The target was ribosome-binding factor A from the Patescibacteria group.

Target sequence: MAKKRIERLEEFILEELGLIIRKEFDDPTSSFISLTQVRLGSDLTQATVYISIFPDKHKNQVIDRLNRAHGFLQAKLYQRMSTYNLPKLYFKYDPSIAQSARINQLIEKNKEEK

Starting antibody Fv, numbered sequentially along each chain: VH: QVQLQESGPGLVKPSETLSLTCTVSGFSVRFRRWHWVRQAPGKGLEWLGVIDGSGRPTYNTPFTSRLTISVDTSKNQFSLKLSSVTAADTAVYYCARSFAQAFDHWGQGTLVTVSS VL: EIVLTQSPDFQSVTPKEKVTITCRASQSVLFLLHWYQQKPDQSPKLLIKHASELVSGIPSRFSGSGSGTDFTLTINSLEAEDAATYYCQQGDFYPETFGQGTKLEIK

A model of the two together, with the target as the first chain:
Amino acid sequence: MAKKRIERLEEFILEELGLIIRKEFDDPTSSFISLTQVRLGSDLTQATVYISIFPDKHKNQVIDRLNRAHGFLQAKLYQRMSTYNLPKLYFKYDPSIAQSARINQLIEKNKEEK
Amino acid sequence: QVQLQESGPGLVKPSETLSLTCTVSGFSVRFRRWHWVRQAPGKGLEWLGVIDGSGRPTYNTPFTSRLTISVDTSKNQFSLKLSSVTAADTAVYYCARSFAQAFDHWGQGTLVTVSS
Amino acid sequence: EIVLTQSPDFQSVTPKEKVTITCRASQSVLFLLHWYQQKPDQSPKLLIKHASELVSGIPSRFSGSGSGTDFTLTINSLEAEDAATYYCQQGDFYPETFGQGTKLEIK
Repeated sequence: MAKKRIERLEEFILEELGLIIRKEFDDPTSSFISLTQVRLGSDLTQATVYISIFPDKHKNQVIDRLNRAHGFLQAKLYQRMSTYNLPKLYFKYDPSIAQSARINQLIEKNKEEK
Repeated sequence: QVQLQESGPGLVKPSETLSLTCTVSGFSVRFRRWHWVRQAPGKGLEWLGVIDGSGRPTYNTPFTSRLTISVDTSKNQFSLKLSSVTAADTAVYYCARSFAQAFDHWGQGTLVTVSS
Repeated sequence: EIVLTQSPDFQSVTPKEKVTITCRASQSVLFLLHWYQQKPDQSPKLLIKHASELVSGIPSRFSGSGSGTDFTLTINSLEAEDAATYYCQQGDFYPETFGQGTKLEIK
């Protein structure tokens, strides 16, 4: 029961935050940024957001900017949660998976989100 | 733009299997979650189940023994099979997409009548 | 299973009036409660998501409020095209469930 609610909240964060980042996050590198996974802590106070970045040469700069912007991103996400408190967001680079699959995912998500 | 369209036979005999396909255009079924919902004539909406792009389904409890939902990413479709149907399965069947748990896109619906 | 109970089941209303529809959940669904409009022979259309977020393209006379177990859909100045059946839906727990519906008709 509690684990399934955590998974539903992780799904919510993944989908809404992905859209918020695409529309609201100023990225001077113009990298393709995609959220791959959210891990919500069991006490619901922290969420780790895993990020795929292309080209990956910008990964450290993009991750650093995302972590510095966590307050702004949390405020935007909070507006979609109807006053429920949000966990603090921590962004980490996701180095896994074949490059071509990641690129295709980023392109397809970008078309959907416009 | 995302569009969903149900297709399949409108008449099914009792004890047989109801089979429907939802064709998705403008978006890949690999992402988000894909649902089947039905509505008996004059009645409310009943959630049947969901499938994700990796093919993992979740079914509403009364249907776990009779319902199969599957996805075909090469055709960008997902489908429903409901076995051993009775007159109680007569309904309009909708396919829908969810985003952040809200059903933001729906097919037009297709009436399936279970009758001899 | 989470039961969603809407009130009223049916209401006949005069144009320009304010209409309020409630949805009560048998247990908390947080903010994961959504509202749909369904006109005769049409599929449902999402109006409000996550309790209070108005969907793009939906007229501003529609609004939603509430959290936890008690939710409200409001139509501030009813128009003739708002005659429809309205459903709430929760997405917090599987199985996902709908309210029984509220039918609005124009006097």

Nothing was measured in a laboratory: every structure was predicted, and every effect was judged by computation.

## Candidate 1

The first changes were H:Q101L and L:D92L (H: and L: mark the binder's heavy and light chains, and target residues have no prefix). H:Q101, in CDR-H3, had hydrogen-bonded to E11 and the R8 backbone, while L:D92, in CDR-L3, had formed a salt bridge with R5.

Predicted affinity was higher than for the starting design, and this became the running best. H:L101 lay against R8, E11 and F12, and L:L92 against R5 and L9. Burying nonpolar surface, including the carbon stems of charged side chains, probably outweighed the lost polar bonds, although neither leucine was tested alone.

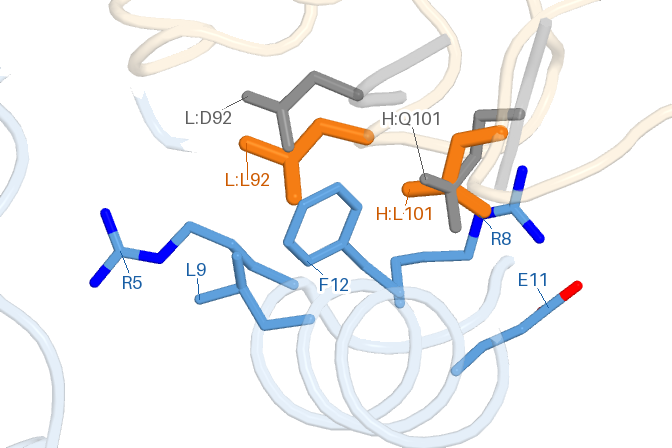
H:Q101L and L:D92L with R5, R8, L9, E11 and F12, showing old side chains in gray, new ones in orange and target residues in blue. Throughout, dashed lines are the polar contacts of just the one model drawn; a bond that most other predictions lack is treated as absent in the text.

## Candidate 2

H:R56N replaced a CDR-H2 residue with no lasting target contact, and L:E53R replaced a CDR-L2 glutamate close to the similarly charged E16.

The candidate was predicted to bind better, and both changes were carried forward. H:N56 remained out of contact, whereas L:R53 formed a salt bridge with E16 and rested against R80 despite their shared charge. Turning repulsion from E16 into attraction was the likeliest benefit.

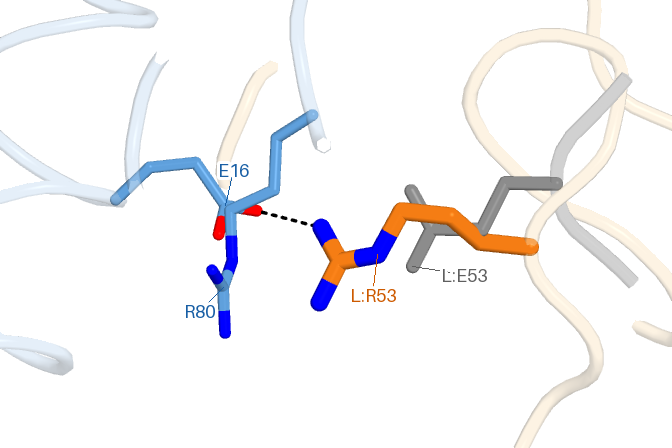
L:E53R beside target residues E16 and R80.

## Candidate 3

H:F31E, L:F31N and L:L32W came together. H:F31, in CDR-H1, had touched Q105 and K109. In CDR-L1, L:F31 had covered F12 and the stretch from R80 to T83, and L:L32 had also met F12.

The calculation strongly disfavored this set and could not place the binder reliably. Lost aromatic packing or crowding near F12 was plausible, but no dependable contacts were available to show the cause.

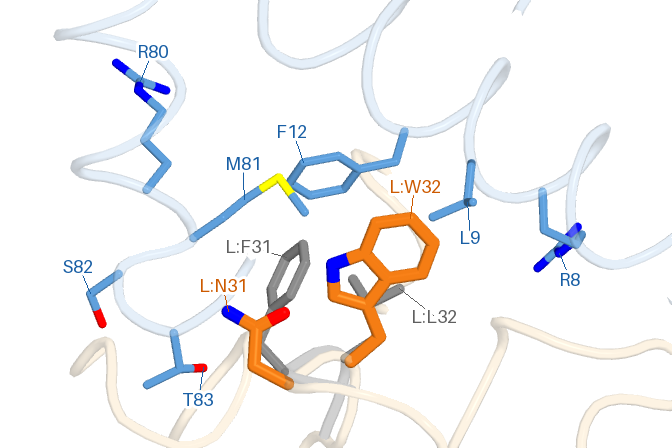
L:F31N and L:L32W with R8, L9, F12 and R80 through T83.

## Candidate 4

H:R32P and H:R33S removed CDR-H1 arginines that had formed salt bridges with E15 and E11, respectively. L:F93Y added a hydroxyl to a ring lying against R5.

Predicted affinity was lower, so the running best stood. H:P32 only grazed E15, H:S33 hydrogen-bonded to E11, and L:Y93 touched M1 and R5. Losing charge pairing with the target's glutamates probably mattered, and proline may also have constrained the loop.

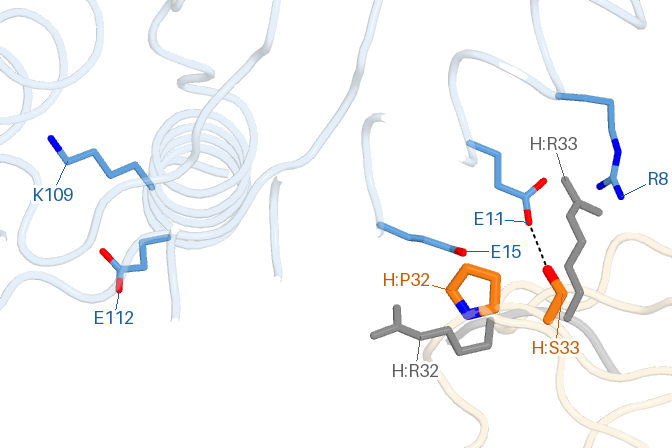
H:R32P and H:R33S with R8, E11, E15, K109 and E112.

## Candidate 5

H:R30Y was paired with H:R33N. H:R30 had merely brushed Q105, while H:R33 had paired with E11 close to the positive R8.

This candidate was predicted to bind worse and was dropped. H:Y30 scarcely reached R102, and H:N33 made a hydrogen bond to E11. As with serine, a short neutral side chain seemed a poor substitute for the arginine's salt bridge and packing.

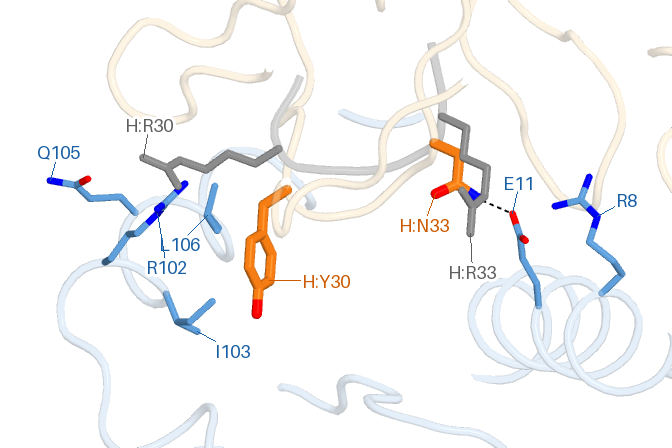
H:R33N and H:R30Y with R8, E11, R102, I103, Q105 and L106.

## Candidate 6

The changes were H:F31H, L:G91Q and L:Y94W. H:F31 had rested on Q105 and K109, while the L:G91 backbone and L:Y94 had both hydrogen-bonded to R8.

Predicted affinity was essentially unchanged, and the running best was retained. L:Q91 added a side-chain hydrogen bond to R8, and L:W94 lay against K4 and R8 without the tyrosine's bond. H:H31 had no persistent contact, and H:F27 left E112. Gains and losses may have cancelled, or the lost contacts contributed little.

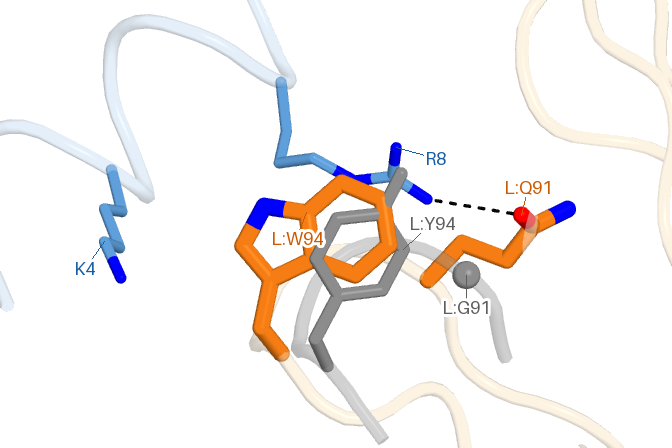
L:Y94W and L:G91Q near K4 and R8.

## Candidate 7

H:F99R and H:L101Q both altered CDR-H3. H:F99 had lain against E15 and L19, and H:L101 against R8, E11 and F12.

The pair was predicted to destabilize the complex and was not kept. H:R99 gained salt bridges with E16 and E113 but left L19, while H:Q101 recovered its original hydrogen bonds and lost F12. The added polar bonds apparently did not repay the loss of hydrophobic packing.

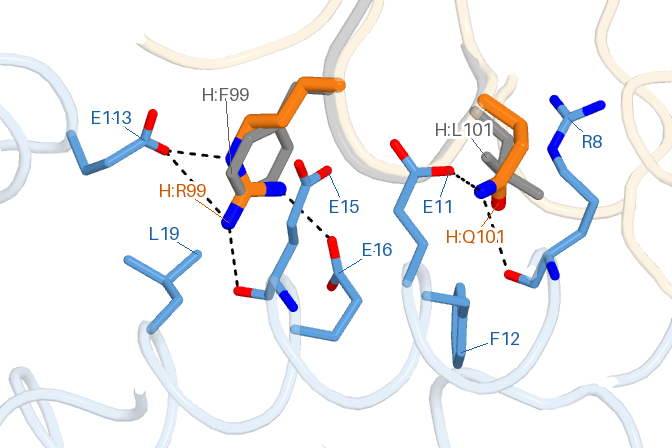
H:F99R and H:L101Q with R8, E11, F12, E15, E16, L19 and E113.

## Candidate 8

H:A100S was combined with L:G91S and L:F93D. H:A100 had touched F12 and E16 and bonded through its backbone to E15. The L:G91 backbone had bonded to R8, and L:F93 had leaned on R5.

The calculation favored this candidate, which became the running best. Both serines preserved the backbone bonds, and H:S100 added a hydrogen bond to E16. L:D93 formed a salt bridge with R5, which also gained a hydrogen bond with L:Q27. Better polar pairing at E16 and R5 probably helped, though the contributions could not be separated.

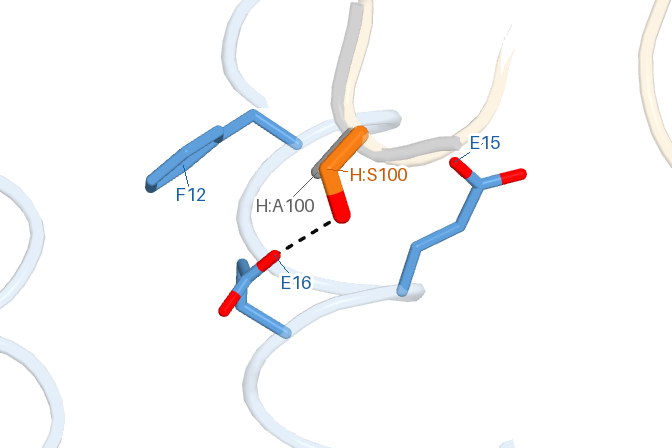
H:A100S beside F12, E15 and E16.

## Candidate 9

Next came H:G26K, H:L101F and L:F31Y. H:G26 had made no regular contact. H:L101 had met R8, E11 and F12, and L:F31 had met L9, F12 and M81.

Predicted affinity was far lower, and no trustworthy arrangement of the complex emerged. Enlarging both side chains beside F12 might have overfilled that region, but there were no reliable contacts to confirm this.

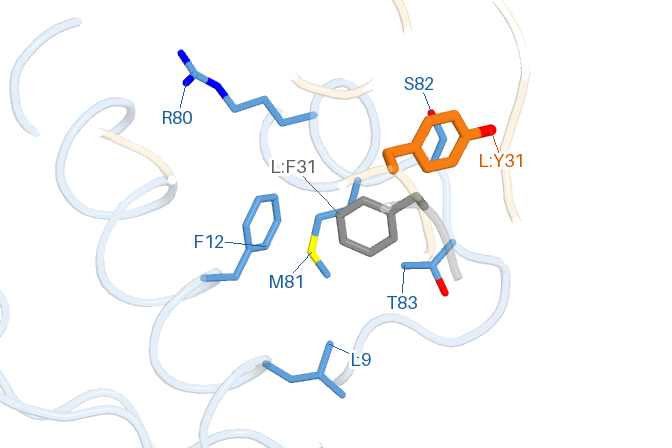
L:F31Y with L9, F12 and R80 through T83.

## Candidate 10

L:F31M replaced the ring that sat against L9, F12 and M81, and L:D93K reversed the charge paired with R5.

The calculation disfavored the pair, leaving the running best in place. L:M31 kept F12 and M81 but lost L9. L:K93 only skimmed M1, and R5 lost both its salt bridge and its bond to L:Q27. Lysine's mismatch with the positive R5, reduced packing by methionine, or both could have been responsible.

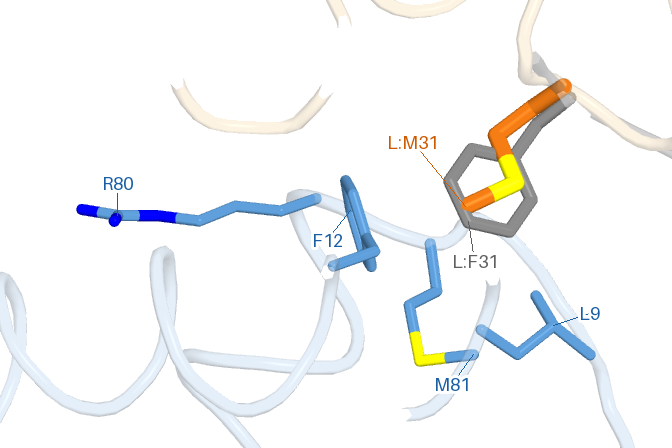
L:F31M among L9, F12, R80 and M81.

## Candidate 11

This candidate carried H:S100T, H:L101W and L:L92I. H:S100 had hydrogen-bonded to E16, H:L101 had contacted R8, E11 and F12, and L:L92 had touched R5.

It was predicted to bind worse and was set aside. H:T100 touched F12 and E16 but lacked the bond to E16. H:W101 kept the leucine's partners and bonded to the R8 backbone, and L:I92 stayed on R5. The missing bond or extra bulk may have been costly, but such similar contacts explained little.

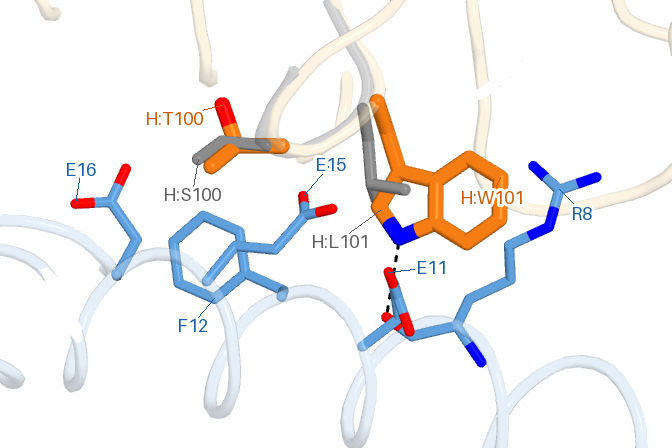
H:L101W and H:S100T with R8, E11, F12, E15 and E16.

## Candidate 12

H:S100D, L:F31L and L:S91F were made together. H:S100 had bonded to E15 and E16, L:F31 had covered L9, F12 and M81, and the L:S91 backbone had bonded to R8.

These changes were predicted to destabilize the complex severely, and the binder's position was left uncertain. On chemical grounds alone, aspartate could have been repelled by E15 and E16, and a ring at L:91 could have crowded R8.

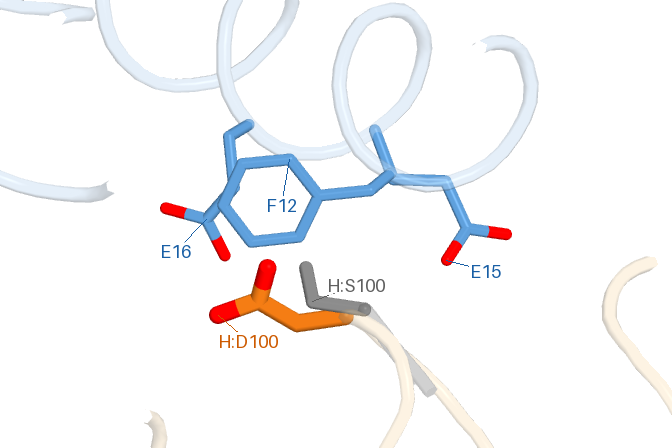
H:S100D laid onto the earlier design's pose, with F12, E15 and E16.

## Candidate 13

H:R30E in CDR-H1 and H:G55I in CDR-H2 changed residues that had no consistent contact with the target.

The candidate was predicted to bind about as well as the running best and was not adopted. H:E30 just reached Q105, and H:I55 stayed clear of the target. Both positions were probably too peripheral for charge or size to matter much.

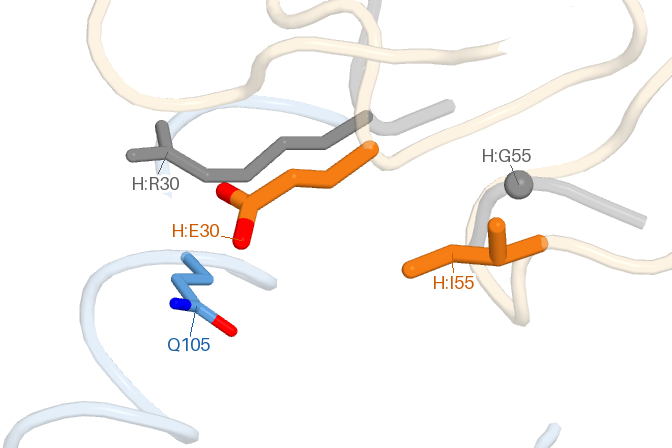
H:R30E and H:G55I with target residue Q105.

## Candidate 14

H:F99R returned, now with L:S28D. H:F99 had contacted E15 and L19, while L:S28 had only brushed R5.

The calculation showed no real preference, so the running best remained. H:R99 formed salt bridges with E112 and E113, and L:D28 stayed at the fringe of R5. The new charge pairs may have offset the lost packing. This also suggested that H:L101Q was the costlier change in candidate 7, although the backgrounds differed.

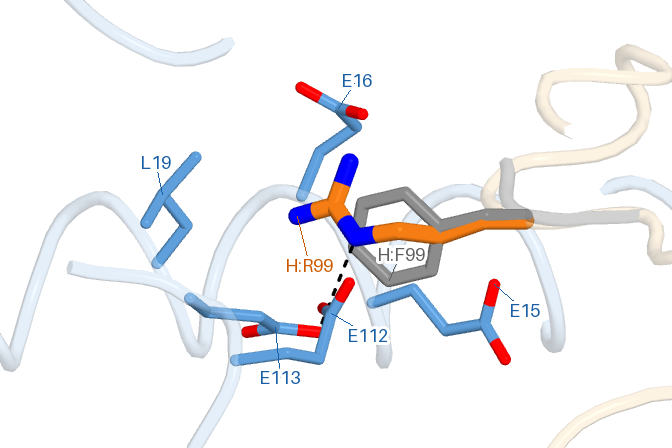
H:F99R with E15, E16, L19, E112 and E113.

## Candidate 15

H:L101F was joined by L:L32E and L:S91Y. H:L101 had rested on R8, E11 and F12, L:L32 had lightly touched L9 and F12, and L:S91 had made a backbone bond to R8.

The candidate was predicted to bind far worse, and it sat differently on the target. H:F101 met K4, E7 and R8, L:E32 formed a salt bridge with R8, and L:Y91 lay against R8 with a backbone bond to K4. The larger rings or the new charge probably did not fit the original arrangement.

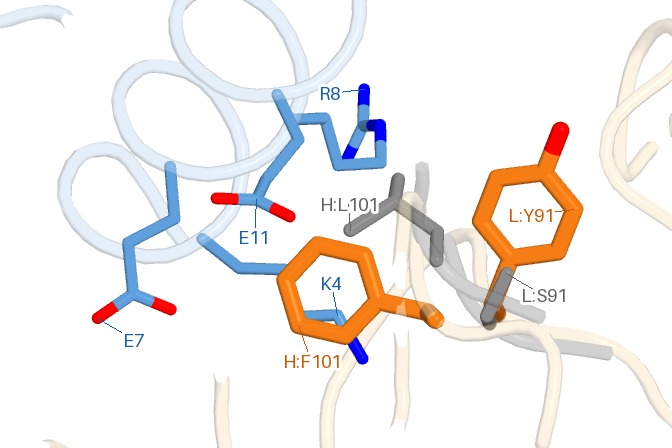
H:L101F and L:S91Y with K4, E7, R8 and E11, the old binder laid onto the new pose.

## Candidate 16

The changes were H:R32Y, L:S52L and L:R53E. H:R32 had paired with E113 near K109, L:S52 had lacked a stable partner, and L:R53 had paired with E16 while lying against R80.

Predicted affinity was lower, and none was kept. H:Y32 hydrogen-bonded to E113, L:L52 touched S82, and L:E53 hardly reached R80. The lost salt bridges were the likely cost, consistent with candidates 2 and 4.

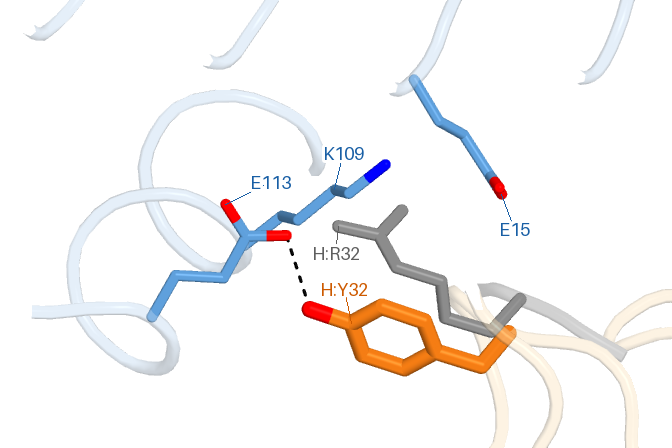
H:R32Y near E15, K109 and E113.

## Candidate 17

H:R33E reversed the charge that had paired with E11 near R8, and H:L101M replaced the leucine against R8, E11 and F12.

The pair was heavily disfavored by the calculation. H:E33 formed a salt bridge with R8 but sat close to the negative E11, while H:M101 kept all the leucine's partners. The charge reversal was therefore the likelier cause, suggesting that this position needed to complement E11 more than R8.

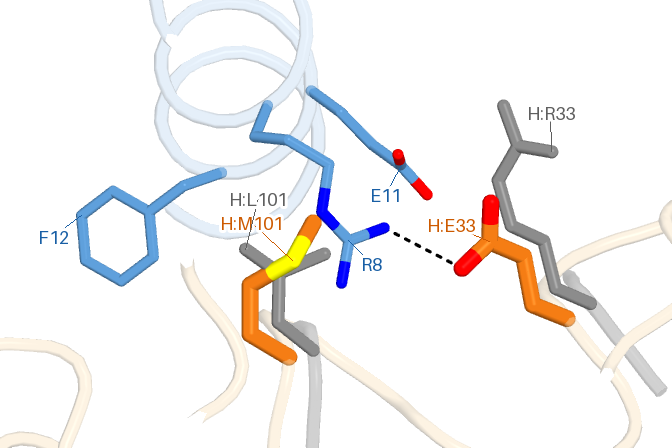
H:L101M and H:R33E with R8, E11 and F12.

## What the predictions favored

Candidate 8 was the overall best, with far higher predicted affinity than the start and a confidently modelled interface. It carried H:R56N, H:A100S, H:Q101L, L:E53R, L:G91S, L:D92L and L:F93D.

Final sequence: VH: QVQLQESGPGLVKPSETLSLTCTVSGFSVRFRRWHWVRQAPGKGLEWLGVIDGSGNPTYNTPFTSRLTISVDTSKNQFSLKLSSVTAADTAVYYCARSFSLAFDHWGQGTLVTVSS VL: EIVLTQSPDFQSVTPKEKVTITCRASQSVLFLLHWYQQKPDQSPKLLIKHASRLVSGIPSRFSGSGSGTDFTLTINSLEAEDAATYYCQQSLDYPETFGQGTKLEIK

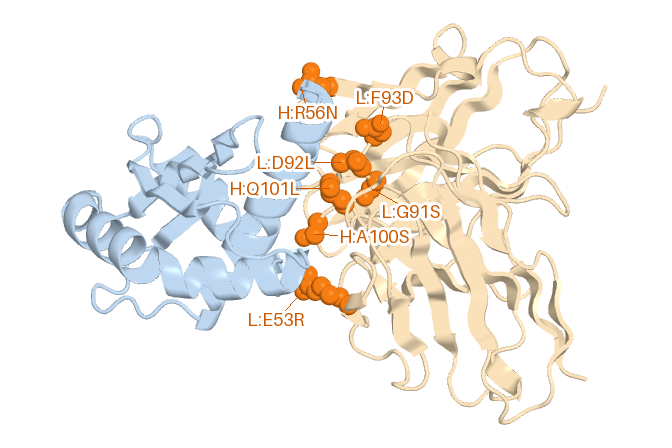
The whole final complex, with the target in pale blue, the binder in pale orange and side chains that differ from the start as orange spheres.

Because changes always came in groups, preferences at single positions remained inferences. The predictions favored closely fitting hydrophobic side chains around the target's helical F12, namely leucine at H:101 and phenylalanine at L:31.

Around that core, they favored complementary charges and hydrogen bonds. Arginines at H:33, L:53 and H:32 met E11, E16 and E113, respectively, and a small hydroxyl side chain at H:100 suited E16. On the basic side, L:D93 paired with R5 while L:L92 lay against it, and L:Y94, L:E96 and the L:S91 backbone held R8.

The calculation disfavored candidates that removed those arginines, put acids at H:33 or H:100, placed lysine at L:93 or replaced L:F31. The same held for aromatic rings at H:101 or L:91, and for tryptophan or glutamate at L:32. There appeared to be more freedom at H:30, H:55 and L:28, and at H:99, where either phenylalanine or arginine could serve.